The target was a bacterial mobilization protein.

Target sequence: MAKAAERLAKLEEQRARINAEIQRVRAREQQQERKNETRRKVLVGAWMMGKVQSGEWPEQKLIEAMDSYLERDHDRALFGLPPIQPQPQQQPEHVQYSQEVQNGE

Starting minibinder sequence: SNMTEKEKKLQMAIIYTFILIVMAKNYYDALKEQIKNNKEDLAEDGDPSEDAKKELKDLQETKKKIKKEIEQLEKRYKELKAQA

Predicted complex (target, then binder):
């Protein structure tokens, strides 16, 4: 009775130490993954800002890239791009005047 | 509607400047977090290398430069919008 209880208590203590070590290893791995992600963001940011500062990404190139990338018309409008499929538009007053003259005569 | 060529150029400049601000702010935020991580690593190391010290200094200098660049871009953005 006493020997079995002491043996069980020692086994439970060993299990608790192992579980604590597993948790520490997992926490360290998660922290390293977050640090790696932060460093990737810094490296990408440095690379992109370098392209901007060197003039390799001038205004026209970035706008052309967005033109080829954006598909939704309301997204394109946010960047001052025309819709991909022309929509019926309000005609300028000069064009509207020409149509009224044709219809009225 | 058809905008004039001047109005189109102004809108393009506004959007370009906004893109640059977004990029620079994201870089600035990443630099802040990297500096925090490097400071923590240096505090844990009893004998940090000269490369680790130089990296932290370089990051801090870069963060300062990018903050000034963001301020200049935001000023430019405001000036452009005032013309619209």
């Amino acid at each position: 009775m006493a020997k079995a209880a002491e043996r069980l208590a020692k086994l439970e203590e060993q299990r608790a130490r192992i579980n604590a070590e597993i948790q520490r290893v997992r926490a360290r791995e998660q922290q390293q993954e977050r640090k790696n992600e932060t460093r990737r963001k810094v490296l990408v940011g440095a690379w992109m800002m370098g392209k901007v500062q060197s003039g390799e990404w001038p205004e026209q190139k970035l706008i052309e890239a967005m033109d080829s990338y954006l598909e939704r018309d309301h997204d394109r409008a946010l960047f001052g791009l025309p819709p991909i499929q022309p929509q019926p538009q309000q005609q300028p007053e000069h064009v509207q005047y020409s149509q009224e003259v044709q219809n009225g005569e | 509607s058809n905008m004039t060529e001047k109005e189109k150029k102004l809108q393009m400049a506004i959007i370009y400047t906004f893109i640059l601000i977004v990029m620079a702010k994201n870089y600035y935020d990443a630099l802040k977090e990297q500096i925090k991580n490097n400071k923590e690593d240096l505090a844990e190391d009893g004998d940090p290398s000269e490369d680790a010290k130089k990296e932290l200094k370089d990051l801090q200098e870069t963060k300062k430069k990018i903050k000034k660049e963001i301020e200049q871009l935001e000023k430019r953005y405001k000036e452009l919008k005032a013309q619209a």

All structures here, and all gains, losses and neutral effects, are computed estimates rather than measurements.

The first candidate put alanine in place of the binder's Phe18, which had no steady target contact, and arginine in place of Glu69, which hydrogen-bonded to target Gln53. Set against the starting design, this variant was a stronger predicted binder and became the current lead. Neither new residue touched the target consistently, so the contacts did not explain the gain.

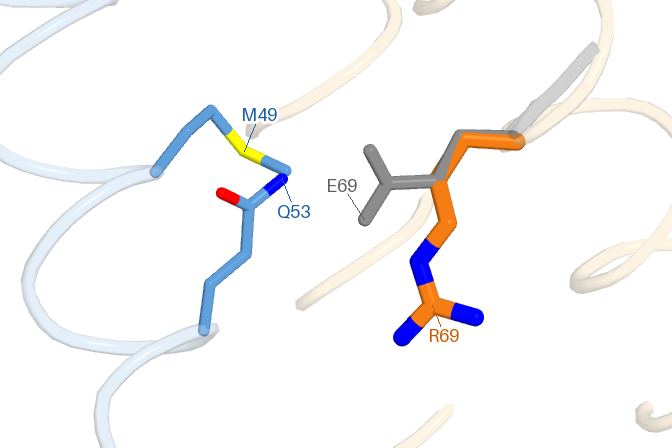
Arginine (orange) in place of the binder's Glu69 (gray), with target Met49 and Gln53 (blue). The close-ups each come from a single predicted structure, whose polar contacts are dashed; some don't hold up in repeat predictions, and the text doesn't count them.

Next came arginine in place of Met12, which lay against target Ile63, with phenylalanine in place of Asn26 and methionine in place of Ile66, neither previously in steady contact. What these swaps produced was tighter predicted binding, and all three were carried forward. Arg12 only grazed the target, but Phe26 settled against its Lys41, Gly45 and Met48, and the binder's Met66 reached target Met49. Glycine leaves room on a helix surface for a flat ring, so added nonpolar burial plausibly helped, though no swap was tested alone.

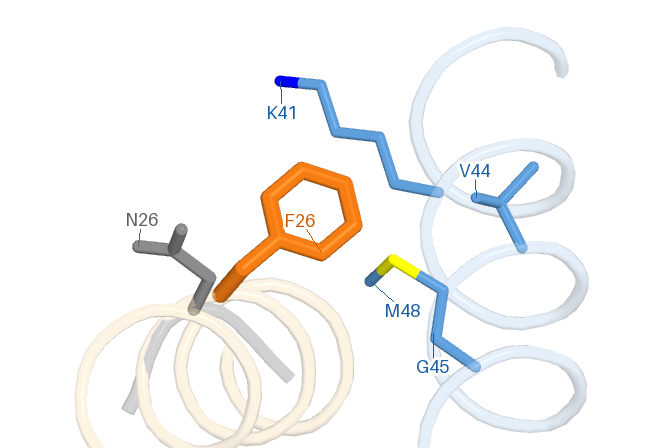
Phenylalanine in place of Asn26, with target Lys41, Val44, Gly45 and Met48.

Valine was then examined in place of Leu20, which touched target Val52, with lysine in place of Arg69, which by now rested on target Met49. Predicted binding was essentially unaffected, and the lead stood. Val20 still reached Val52, while Lys69 brushed target Met49 and Gln53. The smaller hydrophobic residue apparently sufficed.

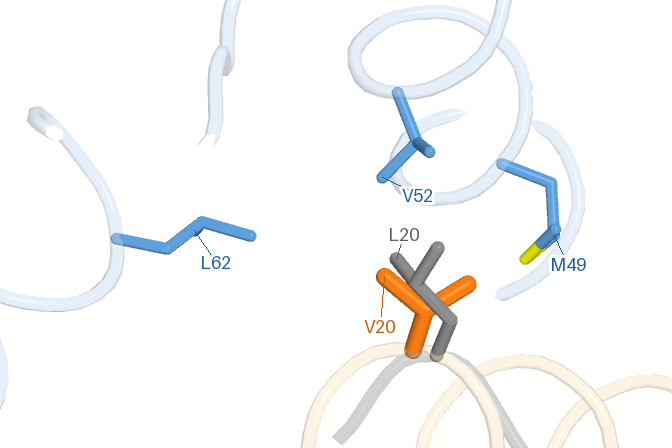
Valine in place of Leu20, with target Met49, Val52 and Leu62.

Another candidate had valine in place of Ile19, which met target Phe79, and phenylalanine in place of Glu40, which skimmed target Gln31. The pair was expected to leave binding much as it was, and was not kept. Val19 touched target Leu62 and Phe79, preserving the nonpolar contact, while Phe40 found no steady partner.

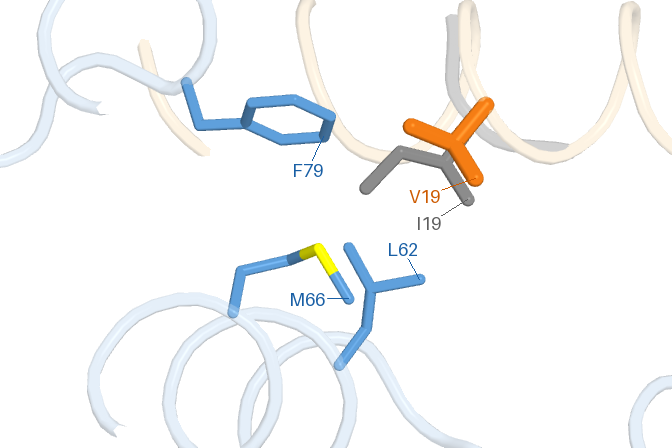
Valine in place of Ile19, with target Leu62, Met66 and Phe79.

Histidine went in place of Arg12, which lightly touched target Glu59 and Ile63, and tyrosine in place of Ile19, the neighbor of target Phe79. This variant was predicted to be roughly equivalent to the current lead, which stayed. His12 leaned on Glu59 and Ile63 and hydrogen-bonded to the Phe79 backbone, while Tyr19 traded Phe79 for target Leu62. Gains and losses may have cancelled.

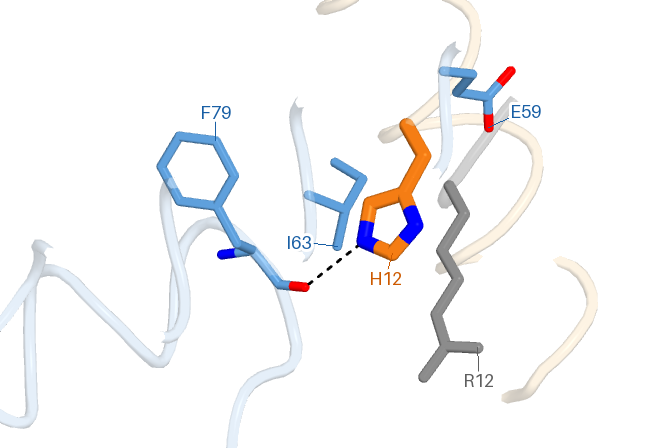
Histidine in place of Arg12, with target Glu59, Ile63 and Phe79.

Tyrosine in place of Ile19 returned, joined by tyrosine in place of Glu33 and leucine in place of Asn37. The old residues touched target Phe79, Thr38 and Lys35, respectively. What the trio produced was far weaker predicted binding, and it was dropped. No reliable bound arrangement emerged. Since Tyr19 had just been tolerated, suspicion fell on the other two swaps, which put larger or greasier groups against a polar stretch of the target.

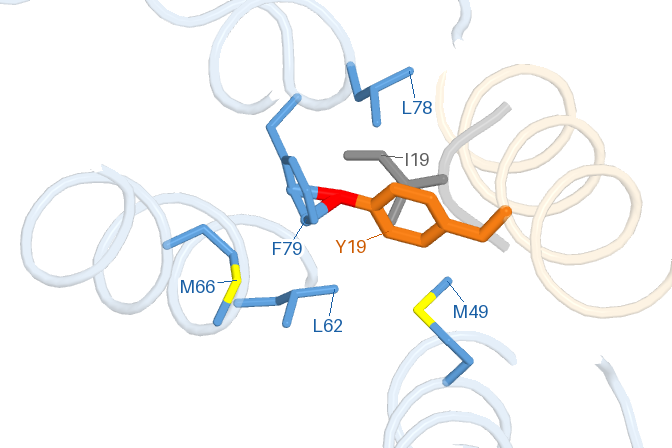
Tyrosine in place of Ile19, with target Leu62, Met66, Leu78 and Phe79.

Tryptophan was examined both in place of Tyr16 and in place of Leu31. The tyrosine had hydrogen-bonded to the backbone of target Trp57 and lain against Pro58, Glu59 and Leu62, while the leucine grazed target Val42. Predicted binding was diminished, so the lead held. Trp16 kept those three neighbors and added target Val52 but lacked the hydrogen bond, and Trp31 pressed on Val42. The binder's Met23 and Ala24 lost their contacts with target Trp57 and Met49, suggesting that the added bulk disturbed the fit between them.

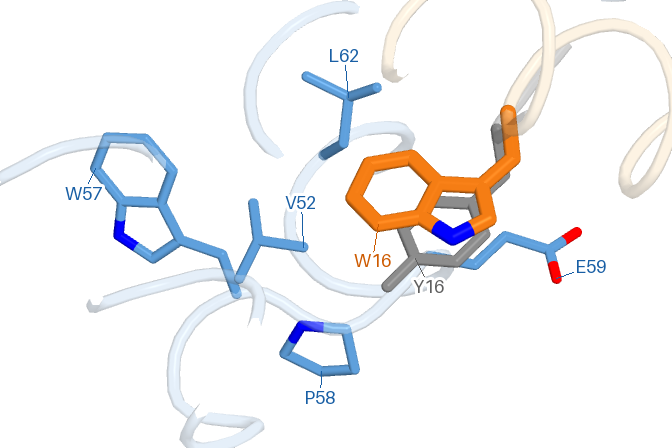
Tryptophan in place of Tyr16, with target Val52, Trp57, Pro58, Glu59 and Leu62.

The following candidate combined tryptophan in place of Tyr16, leucine in place of Phe26 and serine in place of Arg69. These had engaged the target's Trp57 to Leu62 stretch, its Gly45 patch and its Met49, respectively. The combination was expected to weaken binding greatly and was set aside. Trp16 retained only target Glu59 and Leu62, and neither Leu26 nor Ser69 held a contact. Thinning three parts of the interface at once probably compounded the cost.

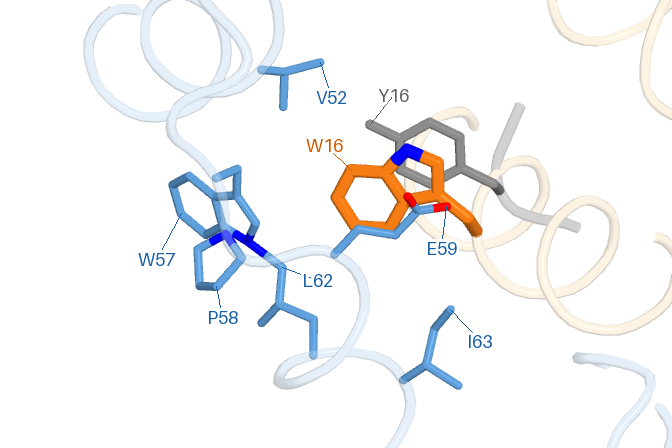
Tryptophan in place of Tyr16, with target Trp57, Pro58, Glu59, Leu62 and Ile63.

Leucine in place of Phe26, whose ring covered target Lys41, Gly45 and Met48, was also paired with tyrosine in place of Ile19, beside target Phe79. Compared with the current lead, this variant was a weaker predicted binder and went no further. Tyr19 again shifted to target Leu62, and Leu26 again made no steady contact. Given the earlier tolerance of Tyr19, the missing ring was the likelier cause: hydrophobicity seemed insufficient without the reach and shape to cover this patch.

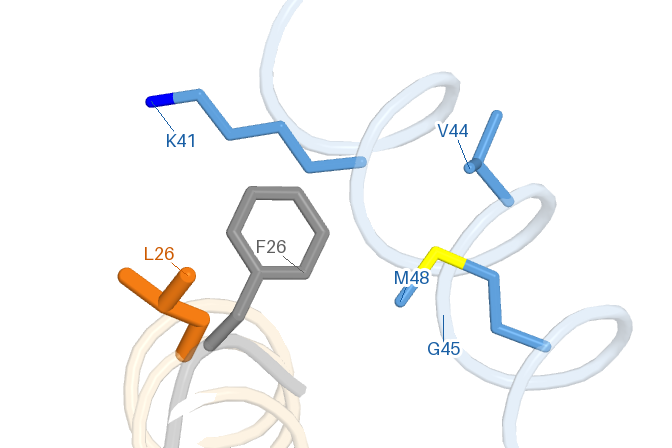
Leucine in place of Phe26, with target Lys41, Val44, Gly45 and Met48.

Aspartate went in place of Gln34, which touched target Thr38 and Val42, and isoleucine in place of the binder's Met66, which met target Met49. What resulted was practically unaltered predicted binding, with no change of lead. Asp34 kept both contacts and formed a salt bridge with target Arg39, while Ile66 still reached Met49. An exposed charge pair often gains little because water already solvates both partners well, which may have applied here.

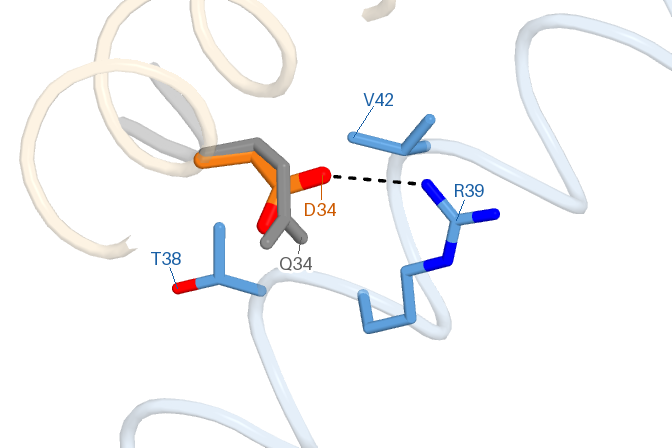
Aspartate in place of Gln34, with target Thr38, Arg39 and Val42.

Serine in place of Phe26 was examined together with glutamate in place of Tyr27. The two rings had flanked target Gly45, with Phe26 also on Lys41 and Met48, and Tyr27 on Val42, Ala46 and Met49. Predicted binding was sharply diminished, and the swaps were discarded. The complex could not be modelled with confidence. Removing both rings presumably uncovered a largely nonpolar surface and offered it a charge that would be costly to bury.

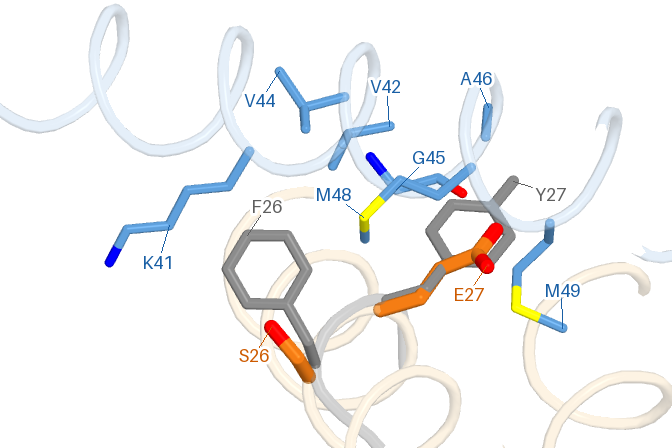
Serine in place of Phe26 and glutamate in place of Tyr27, laid onto the lead's pose, with target Lys41, Val42, Gly45, Ala46, Met48 and Met49.

Then came leucine in place of Arg12, histidine in place of Tyr16 and tryptophan in place of Glu33. The arginine had brushed target Glu59 and Ile63, the tyrosine had spanned target Trp57 to Leu62, and the glutamate had touched target Thr38. These swaps were expected to weaken binding severely, leaving the lead in place. With no dependable pose, the cause was uncertain, but a smaller, more polar ring at 16 and a bulky one at 33 were both plausible contributors.

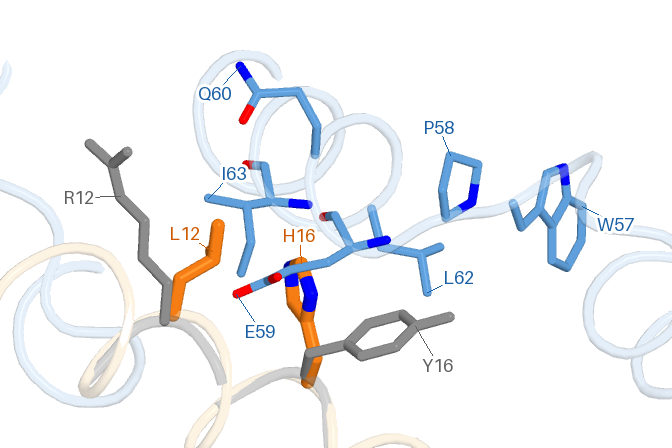
Histidine in place of Tyr16 and leucine in place of Arg12, laid onto the lead's pose, with target Trp57, Pro58, Glu59, Leu62 and Ile63.

Phenylalanine went in place of Asn37, next to target Lys35, and histidine in place of Arg69, next to target Met49. The variant was a comparable binder to the current lead in the predictions and did not replace it. Phe37 spread across target Arg34, Lys35 and Thr38, while His69 only skimmed Met49. Position 37 could evidently accept a hydrophobic ring, although covering this polar surface brought no apparent net benefit.

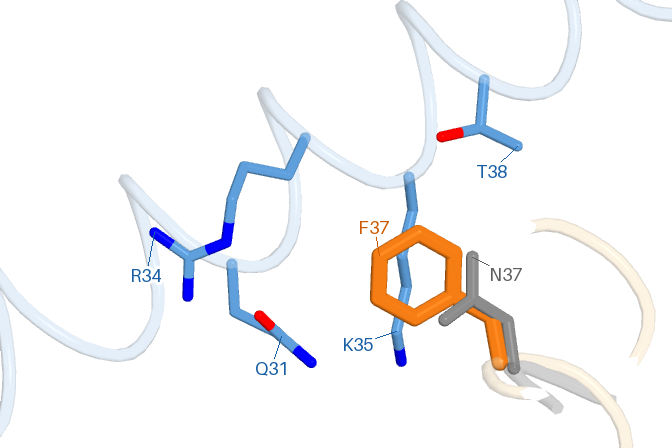
Phenylalanine in place of Asn37, with target Gln31, Arg34, Lys35 and Thr38.

A further candidate carried tryptophan in place of Ile15, which touched target Phe79, and glutamate in place of Asn37, which touched target Lys35. What it produced was weaker predicted binding, so it was passed over. Both old contacts survived, Trp15 added target Ile63, and Glu37 hydrogen-bonded to target Thr38, although the backbone hydrogen bond from the binder's Ala13 to target Glu59 disappeared. The contacts offered no clear explanation, and having more of them was no guarantee of a better fit.

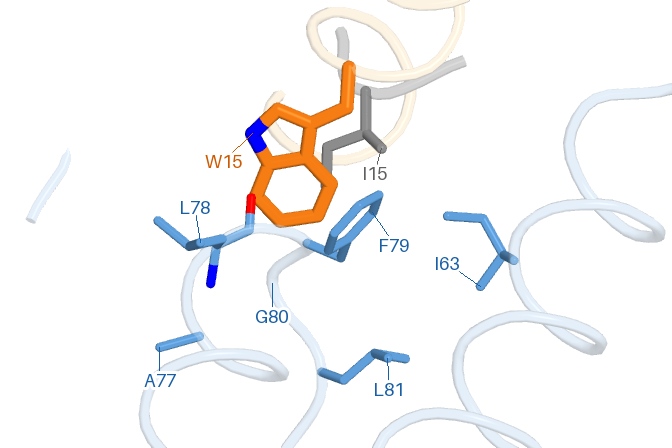
Tryptophan in place of Ile15, with target Ile63, Phe79, Gly80 and Leu81.

Glutamate in place of Tyr27 was examined again, now with lysine in place of Ala30. The tyrosine had covered target Val42, Gly45, Ala46 and Met49, and the alanine sat against target Lys41 and Val42. Predicted binding was greatly diminished, and the lead was retained. No trustworthy pose was found, even with Phe26 intact. Losing the tyrosine may have been enough, but a long, positive side chain at 30 could also have crowded and repelled Lys41.

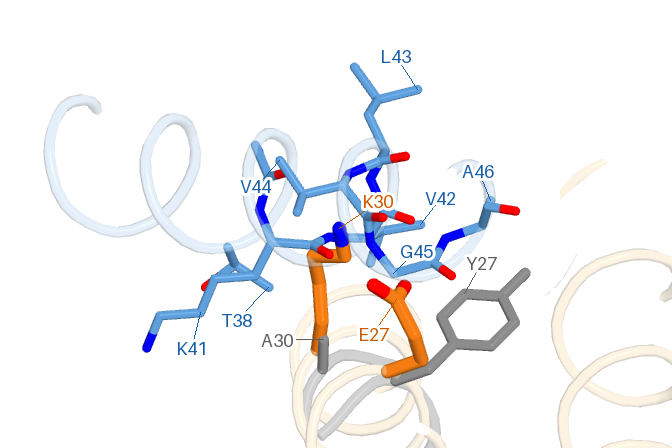
Glutamate in place of Tyr27 and lysine in place of Ala30, laid onto the lead's pose, with target Lys41, Val42, Gly45 and Ala46.

Lysine went in place of Arg12, at the fringe of target Glu59 and Ile63, and tyrosine in place of Arg69, against target Met49. The pair was expected to leave binding about the same and was not adopted. Lys12 rested on Ile63 and Tyr69 on Met49, perhaps because a ring could stand in for arginine's hydrocarbon stem. The binder's Ile15 slid from target Phe79 to Gly80 and Leu81, and its Ala13 and Tyr16 lost their hydrogen bonds without evident penalty.

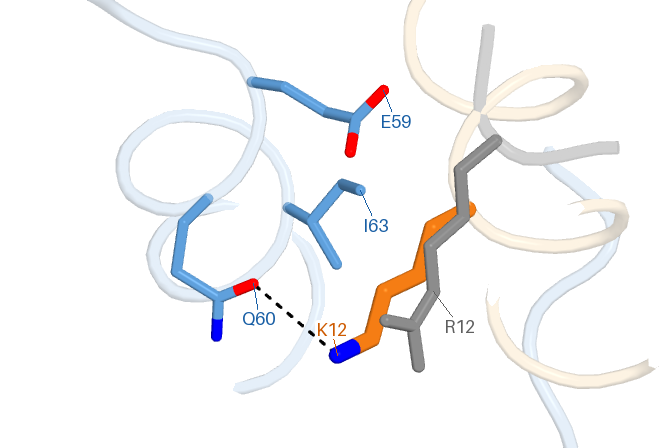
Lysine in place of Arg12, with target Glu59, Gln60 and Ile63.

Alanine was put in place of the binder's Val22 and isoleucine in place of its Leu42, neither of which had steady target contact. Set against the current lead, this variant was a stronger predicted binder and took over. The new residues also stayed clear of the target. Elsewhere, Ile15 moved to target Gly80 and Leu81, and Tyr16 gained target Ile63 while it and Ala13 lost their hydrogen bonds. Similar shifts had just accompanied a neutral result, so they did not explain the gain. Alanine's preference for helices may have helped.

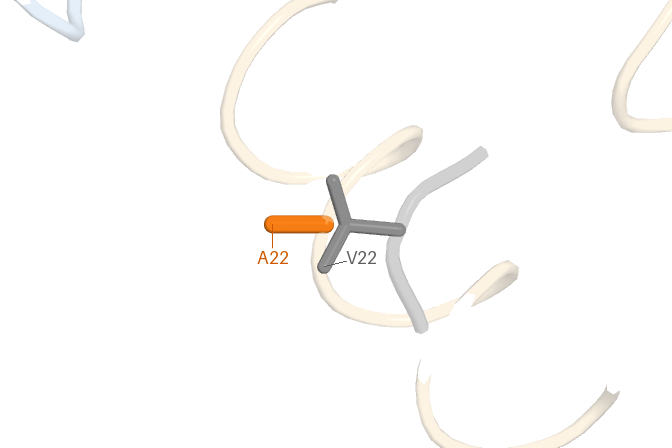
Alanine in place of Val22, with no target residue close enough to be drawn.

Arginine then went in place of Gln11, which grazed target Gly80 and Pro82, and histidine in place of Gln34, which in the new lead touched target Thr38, Arg39 and Val42 and hydrogen-bonded to the Arg39 backbone. What these swaps produced was little change in predicted binding, and they were not kept. Arg11 lay against Pro82, while His34 retained Arg39 and Val42 without the hydrogen bond. Position 34 again seemed tolerant of different polar residues.

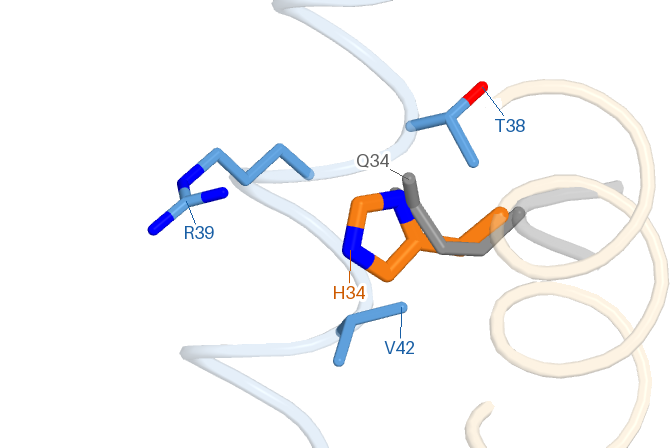
Histidine in place of Gln34, with target Thr38, Arg39 and Val42.

The best design overall was the lead carrying Arg12, Ala18, Ala22, Phe26, Ile42, Met66 and Arg69. It was predicted to bind far better than the starting design, with a confidently modelled interface.

Final sequence: SNMTEKEKKLQRAIIYTAILIAMAKFYYDALKEQIKNNKEDIAEDGDPSEDAKKELKDLQETKKKMKKRIEQLEKRYKELKAQA

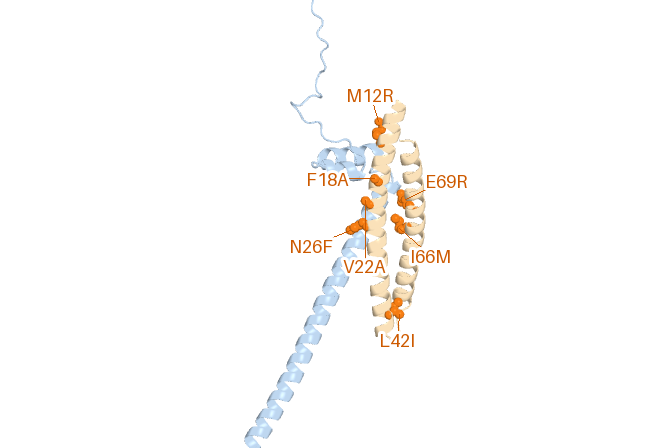
The whole final complex, with the target pale blue, the binder pale orange and side chains that differ from the start as orange spheres.

For this target, the predictions favor a binder helix with aromatic rings at 26 and 27, covering the surface around target Gly45, Met48 and Met49, and a small residue at 30 against target Lys41 and Val42. They also favor tyrosine at 16, beside target Glu59, Leu62 and Ile63, where its fit seemed to matter more than its hydrogen bond. Moderately sized nonpolar residues at binder positions 15, 19, 20 and 23 line the target's hydrophobic surface from Val52 to Leu81, and one at 66 meets target Met49. Alanine at 18, which finally touched target Phe79, and alanine at 22 each arrived in a favorable pair of swaps.

Toward the target's polar end, the binder's Asp41 and Glu55 formed salt bridges with target Lys35 and Arg39, though neither was varied. Binder positions 12, 34, 37 and 69 each accepted several side chains with little predicted change. The predictions argue against shrinking the ring at 26, putting charges at 27 and 30, replacing Tyr16, or adding large aromatics at 15, 31 or 33. Because every candidate combined swaps, the firmest warnings are those that recurred, at 16, 26, 27 and 33.